The target was a bacterial XRE family transcriptional regulator.

Target sequence: MATKTKQQTWLKHQRLRKGLTQKDVASKANIARTTYASIEQGERNASVPTAKAIADVLDFDWTLFFDDQVRDSSSGKNTA

Starting nanobody, numbered sequentially rather than by an antibody scheme: ELQLVESGGGLVQAGGSLTVSCAASGDISSLQSMGWSRQAPGKERELVATIFRGGVIEYADTVKGRFTISRDNAKNTLYLQMNSLKPEDTAMYYCAALDRPNSKTFTHWGQGTQVTVSG

Predicted structure:
């Protein structure tokens, strides 16, 4: 039995769509690799500056880090 | 609006193989990602396999080495080849797609196709 923090699968997928490793993202965002890995695994929250740096590297809206549910114009699994 | 329709589900013996397909109503080559999720009775939906724009693929540990995701951009179709099937793979299998990067979850889902593994 393992107790796991909530993995940030959405963030991992943002990275994978760009074909980047955790090392690549951390380097481009000028943060420690362990910091990025902890954020992606849900062990650490991104600060606003860190969120902006990561989102810039991965080309998405940094506010996604702080949105429990992303608003959009199409149906999602969280929309009635 | 992009529509996704799964097919190919059915009953298969343990150890057997099955391929499920997902036909998209539009161009899939520009999507950020496509994937397969599954939901067994009484369990939460789990991500099985994802293929990203650019060709990167990720599998859940529970299916790695047994399942293969692929896509045919000319036919706008996503596939999941499932080998060495186990009763634990029994689930409704859903095709899903992400059309834009500003969503934490897939934005488009199919209706699902049932896969049942006996024995």
């Amino acid at each position: 039995m393992a107790t796991k923090t909530k993995q940030q699968t959405w963030l991992k997928h943002q990275r994978l769509r760009k074909g980047l490793t955790q090392k690549d993202v951390a380097s481009k965002a000028n943060i420690a690799r362990t910091t990025y890995a902890s954020i992606e695994q849900g062990e650490r929250n991104a600060s606003v500056p860190t969120a902006k740096a990561i989102a810039d590297v991965l080309d998405f809206d940094w506010t996604l880090f702080f949105d429990d549910q992303v608003r959009d114009s199409s149906s999602g699994k969280n929309t009635a | 609006e992009l529509q996704l329709v799964e097919s190919g589900g059915g009953l298969v013996q343990a150890g057997g193989s099955l391929t499920v397909s997902c036909a998209a109503s539009g161009d899939i080559s520009s999507l950020q990602s496509m994937g397969w999720s599954r939901q067994a009775p009484g369990k939460e939906r789990e991500l099985v396999a994802t293929i990203f724009r650019g060709g990167v693929i990720e599998y859940a540990d529970t299916v790695k080495g047994r399942f293969t995701i692929s896509r045919d951009n000319a036919k706008n179709t996503l596939y999941l080849q499932m080998n060495s099937l186990k009763p634990e793979d029994t689930a409704m299998y859903y095709c899903a797609a992400l059309d834009r990067p500003n969503s934490k979850t897939f934005t488009h889902w199919g209706q699902g196709t049932q896969v049942t593994v006996s024995g």

All structures and changes in binding described here were predicted by computer, not measured in the lab.

The first variant carried tyrosine in place of Pro101, in the nanobody's CDR3, and was disfavored by the calculation. The backbone of Pro101 had made a hydrogen bond to the target's Gln14, whereas the mutant could not be placed reliably on the target. Proline restricts the backbone, so it may have held the loop in a shape suited to that bond. The starting design remained the baseline.

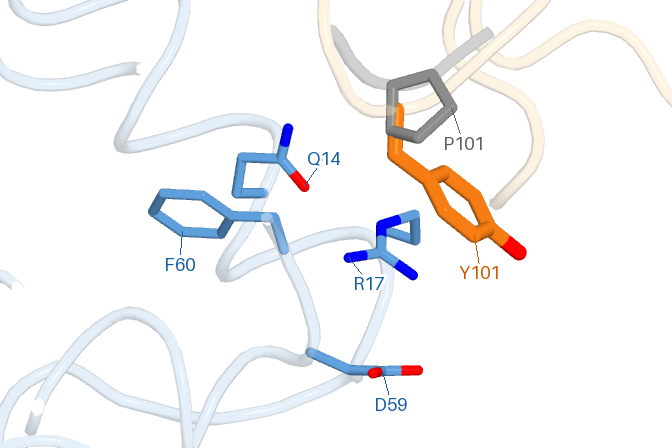
Tyrosine (orange) in place of Pro101 (gray), with target residues Gln14, Arg17, Asp59 and Phe60 in blue. Here and below, any dashes link polar atoms that lie close in one sampled model; the description keeps to bonds found in a majority of the models.

The next variant combined aspartate in place of Glu58, in CDR2, with serine in place of Arg100, in CDR3. The modelled interface improved greatly, and both mutations entered the baseline. The nanobody shifted, yet Asp58 kept the glutamate's contacts with a target helix: a salt bridge to Lys12, a hydrogen bond to His13 and packing against Leu16. Neither residue at position 100 made steady contact with the target. The shorter acid may have suited the spacing better, or removing arginine may have eased repulsion from this basic helix, but the two effects were not separated.

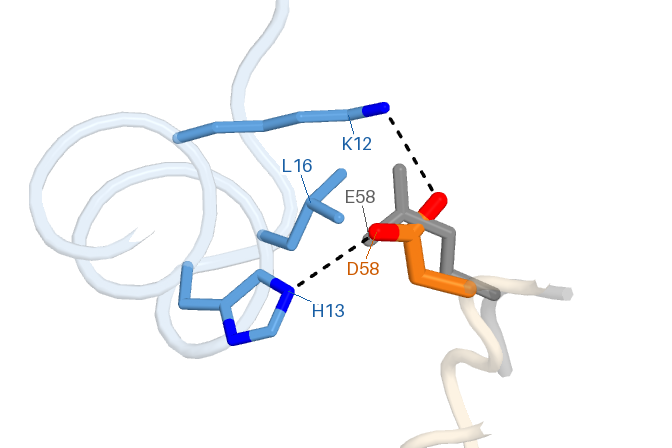
Aspartate in place of Glu58, with target residues Lys12, His13 and Leu16.

Leucine in place of Phe52, in CDR2, together with glycine in place of Ser103, in CDR3, was predicted to impair binding severely. Phe52 had lain against the target's His13, Leu16 and Arg17, while Ser103 had only grazed its Gln14, Leu64 and Ser75. No dependable arrangement of the complex emerged. A smaller hydrophobic side chain, a more flexible loop or their combination could have been responsible, and neither mutation was kept.

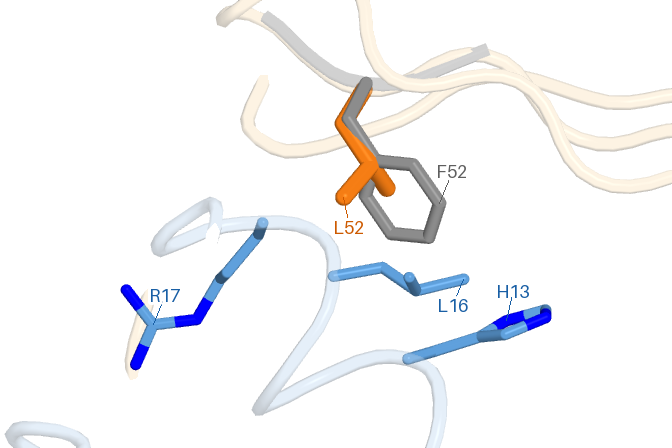
Leucine in place of Phe52, superimposed on the baseline pose, with target residues His13, Leu16 and Arg17.

With asparagine in place of Thr50, in CDR2, the modelled interface deteriorated. Threonine had rested against the target's His13. Asparagine kept that contact and added a hydrogen bond to the same histidine, while the nanobody moved on the target. The contacts alone did not explain the loss, although a new hydrogen bond need not repay the cost of stripping water from an amide. Threonine stayed.

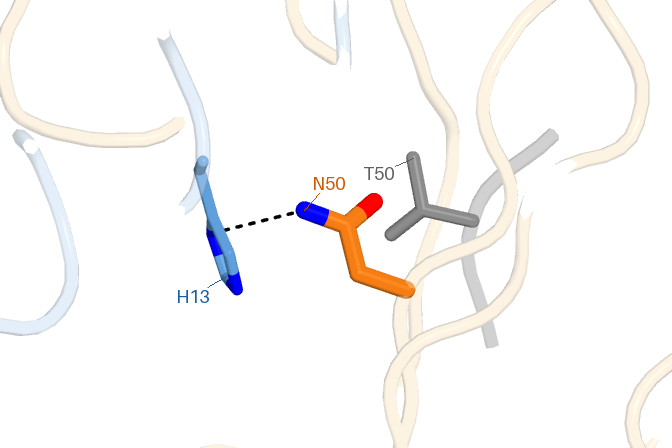
Asparagine in place of Thr50, with the target's His13.

Tyrosine in place of Phe52 was then paired with arginine in place of Thr105, in CDR3, and the pair was computed to be highly unfavorable. In the baseline, Phe52 covered the target's His13, Leu16 and Arg17, and Thr105 only brushed its Asp72. Arginine might seem a natural partner for that aspartate, but the variant's placement was too uncertain to show any such pairing or to assign blame. The baseline was unchanged.

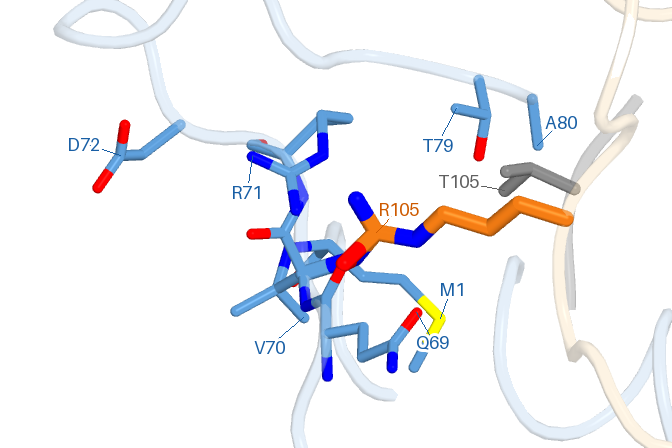
Arginine in place of Thr105, with target residues including Gln69, Val70, Arg71 and Asp72.

Proline in place of Thr105, as a single mutation, was predicted to destabilize the complex markedly and was not retained. Threonine's contact with the target's Asp72 had been marginal, yet the mutant had no well-defined binding mode. Proline removes a backbone hydrogen bond donor and limits backbone angles, so it plausibly distorted CDR3. A position can matter to a loop's shape while contributing little contact of its own.

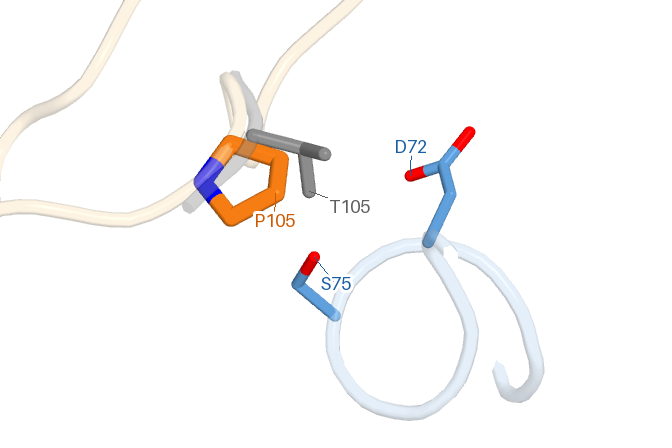
Proline in place of Thr105, superimposed on the baseline pose, with target residues Asp72 and Ser75.

In CDR1, glutamate in place of Gln32 left predicted binding essentially unchanged. Both side chains made only glancing contact with the target's Arg17. The new negative charge formed no salt bridge, perhaps because it lay too far toward the edge of the interface. The baseline kept glutamine.

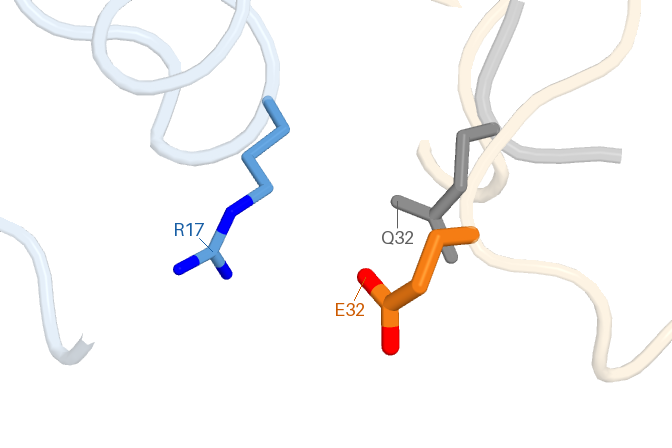
Glutamate in place of Gln32, with the target's Arg17.

A variant with lysine in place of Phe52 and tyrosine in place of Thr105 was strongly disfavored by the calculation. Phe52 had packed against the target's His13, Leu16 and Arg17, with Thr105 just reaching its Asp72, but the new contacts could not be modelled with confidence. Lysine would bring positive charge toward an already basic helix, and tyrosine would add bulk to CDR3. Either could have contributed, and both were dropped.

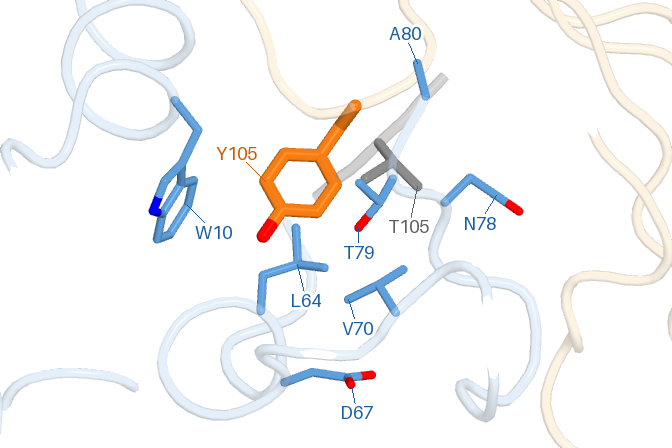
Tyrosine in place of Thr105, with target residues including Trp10, Leu64, Asp67 and Val70.

Asparagine in place of Gly54, in CDR2, was predicted to improve binding substantially. Glycine had made no lasting contact with the target. In a shifted pose, asparagine formed hydrogen bonds to the backbone of the target's Leu16 and Arg17 and also packed against Arg17. These residues lay near the end of a helix, where backbone carbonyls often lack partners, so the amide probably supplied a donor where one was useful. Asn54 joined Asp58 and Ser100 in the baseline.

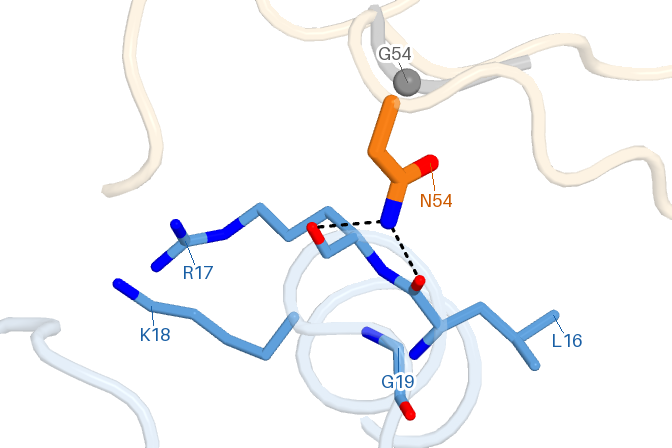
Asparagine in place of Gly54, with target residues Leu16, Arg17, Lys18 and Gly19.

The following variant had isoleucine in place of Leu31, in CDR1, and phenylalanine in place of Asn102, in CDR3. Its modelled interface deteriorated sharply, and it was set aside. Position 31 had no consistent target contact before or after. Asn102 had made a hydrogen bond to the backbone of Asp61 in a target loop, whereas phenylalanine simply lay against Phe60 and Asp61 there. The nanobody's Asn54 also lost its packing against the target's Arg17. Nonpolar contact may have been a poor exchange for the hydrogen bond, though an indirect effect of Ile31 could not be excluded.

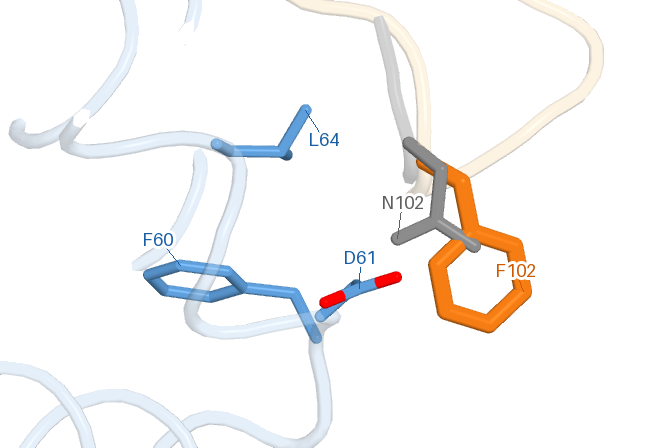
Phenylalanine in place of Asn102, with target residues Phe60, Asp61 and Leu64.

Tyrosine in place of Phe52, this time alone, was computed to be very unfavorable. The ring still met the target's Leu16 and Arg17, but a hydrogen bond replaced its packing against His13, and the nanobody shifted. Its CDR2 neighbors paid for this: Thr50 lost its packing against the target's His13, Asp58 its hydrogen bond to that residue, and Asn54 its packing against Arg17. Accommodating one extra hydroxyl apparently disturbed the surrounding network, and phenylalanine was retained.

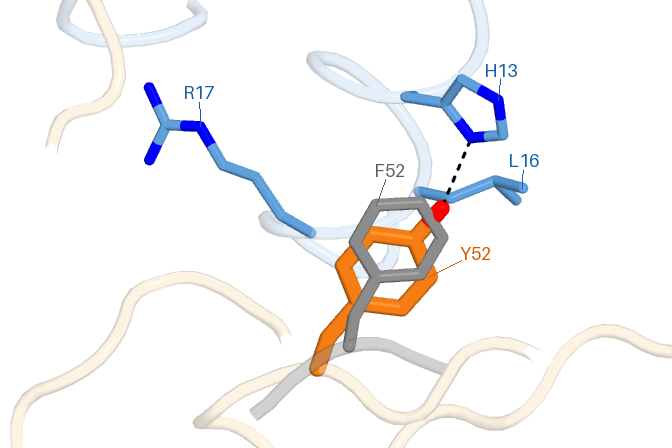
Tyrosine in place of Phe52, with target residues His13, Leu16 and Arg17.

Two CDR3 mutations, tyrosine in place of Asn102 and glutamate in place of Phe106, were together predicted to destabilize the complex severely. Asn102 had bonded to the backbone of the target's Asp61, and Phe106 had scarcely reached its Thr79. The variant could not be positioned reliably and was not carried forward. An aromatic residue at 102 had again accompanied a large loss, consistent with a role for the small amide, but again a second mutation clouded the inference.

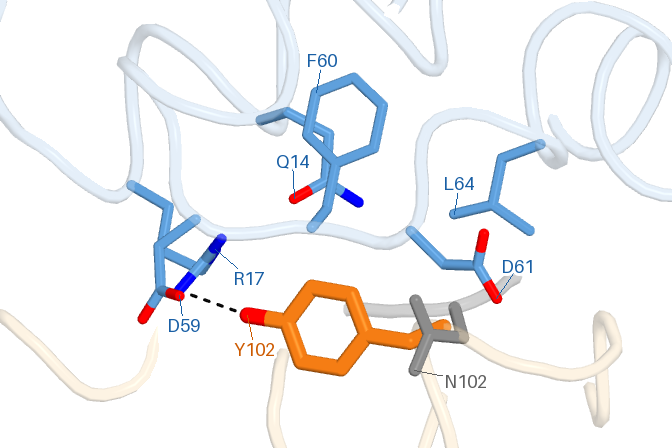
Tyrosine in place of Asn102, with target residues including Asp59, Phe60, Asp61 and Leu64.

Glutamate in place of Asp58, combined with isoleucine in place of Ser103, was heavily disfavored by the calculation. Asp58 had engaged the target's Lys12, His13 and Leu16, while Ser103 had lightly touched its Leu64. The variant gave no trustworthy geometry. Glutamate had made those same contacts in the starting design, so suspicion also fell on the bulky, branched isoleucine, although neither mutation was isolated. The baseline stood.

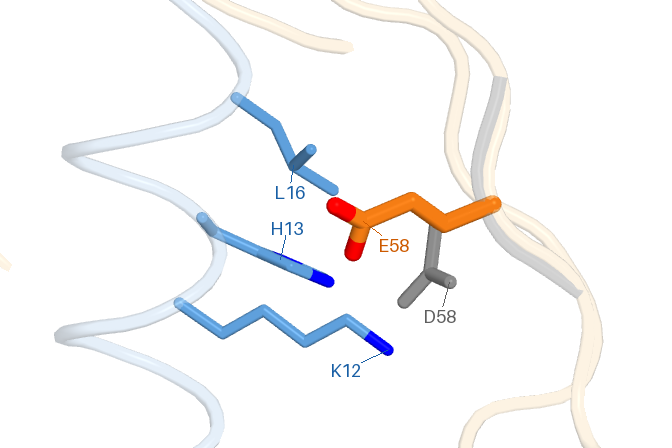
Glutamate in place of Asp58, superimposed on the baseline pose, with target residues Lys12, His13 and Leu16.

Glutamate in place of Phe52 was predicted to impair binding greatly. It formed a hydrogen bond to the target's His13 and both a salt bridge and packing with Arg17, but lost the ring's packing against His13 and Leu16. As the nanobody moved, its Gln32 gained contacts with the target's Arg17, its Pro101 came away from that arginine, and its Asp58 traded the hydrogen bond to His13 for packing. Complementary charge seemingly could not replace hydrophobic cover of the helix, and the mutation was discarded.

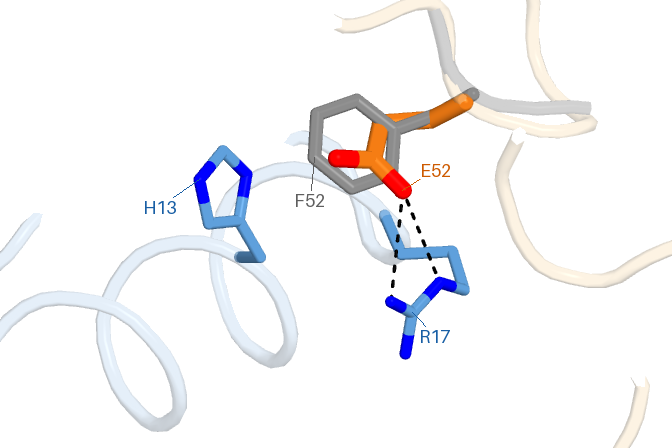
Glutamate in place of Phe52, with the baseline nanobody superimposed on the new pose and target residues His13 and Arg17 shown.

With glutamine in place of Asn54 and valine in place of Lys104, in CDR3, the modelled interface deteriorated badly. The longer amide kept a hydrogen bond to the backbone of the target's Leu16 but lost hold of Arg17. Lys104 had lain against the target's Trp10 and Leu64 and bonded to the Leu64 backbone. Valine instead touched Gln14 and Leu64 and made a hydrogen bond between its own backbone and that of the target's Ala80. The shifted nanobody gained contacts through its Leu47, Leu98 and Ser103, but Pro101 lost the target's Gln14 and Arg17, and Asn102 lost its bond to the target's Asp61. The new contacts apparently did not compensate. Neither mutation could be singled out, and neither was kept.

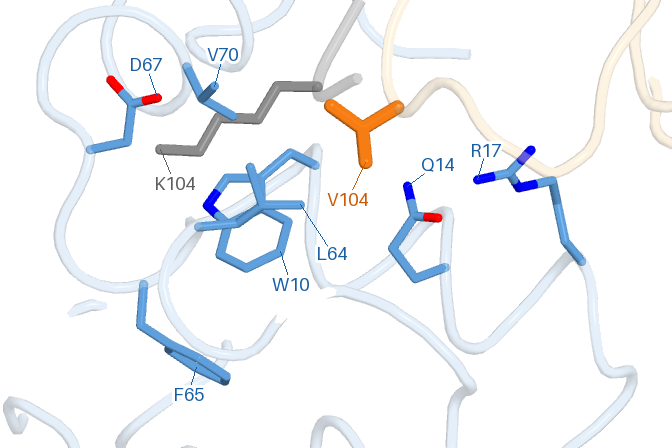
Valine in place of Lys104, with target residues including Trp10, Gln14 and Leu64.

Leucine in place of Phe52, now alone, was computed to be roughly neutral, so the baseline kept phenylalanine. Leucine covered the same target residues, His13, Leu16 and Arg17. As the pose adjusted, the nanobody's Gln32 took over from Pro101 in packing against Arg17, and its Asp58 leaned on His13 rather than Leu16. Position 52 thus appeared to need a nonpolar side chain, though not necessarily a ring. This pointed toward Gly103 in the earlier leucine variant, with the caveat that the baseline then lacked Asn54.

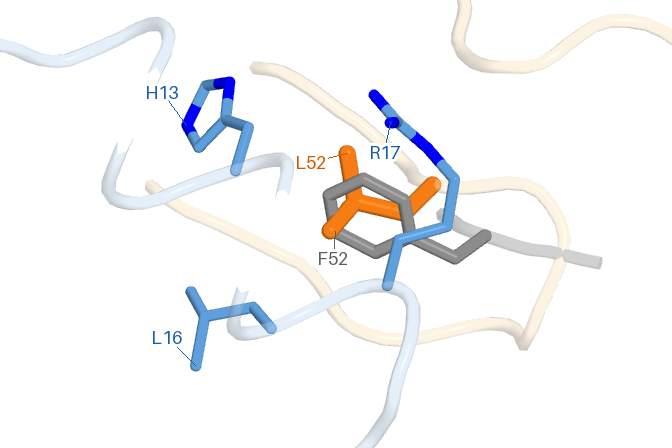
Leucine in place of Phe52, with target residues His13, Leu16 and Arg17.

The best design of the series carried asparagine in place of Gly54, aspartate in place of Glu58 and serine in place of Arg100. The calculation strongly favored it over the start, and its interface was modelled with confidence.

Final sequence: ELQLVESGGGLVQAGGSLTVSCAASGDISSLQSMGWSRQAPGKERELVATIFRNGVIDYADTVKGRFTISRDNAKNTLYLQMNSLKPEDTAMYYCAALDSPNSKTFTHWGQGTQVTVSG

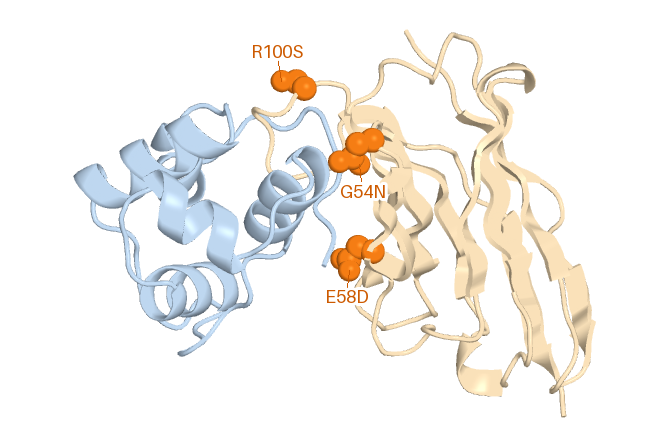
The final complex, with the target in pale blue, the nanobody in pale orange and the side chains that differ from the start as orange spheres.

Overall, the predictions favored a binder whose CDR2 fitted closely along the target helix from Lys12 to Arg17. Position 52 called for a nonpolar side chain, phenylalanine or leucine, over the target's His13, Leu16 and Arg17, flanked by the binder's Thr50 against His13 and Val56 against Leu16. Polar groups were favored at either end of this patch: asparagine at 54 to bond to the target backbone, and an acid at 58 to meet Lys12 and His13, best as aspartate accompanied by Ser100. In the preferred CDR3, Pro101 met the target's Gln14 and Arg17, Asn102 bonded to the backbone of its Asp61, and the long side chain of Lys104 lay against its Trp10 and Leu64. The framework's Arg45 added packing against the target's Lys77.

The predictions argued against hydroxyl-bearing or charged residues at 52, asparagine at 50, tyrosine at 101 and proline at 105. Less certainly, because these came only in pairs, they disfavored aromatic residues at 102, glutamine at 54 and the other replacements tried from 103 to 106. Above all, they favored preserving the hydrophobic patch and its surrounding hydrogen bonds over gaining a new contact at their expense.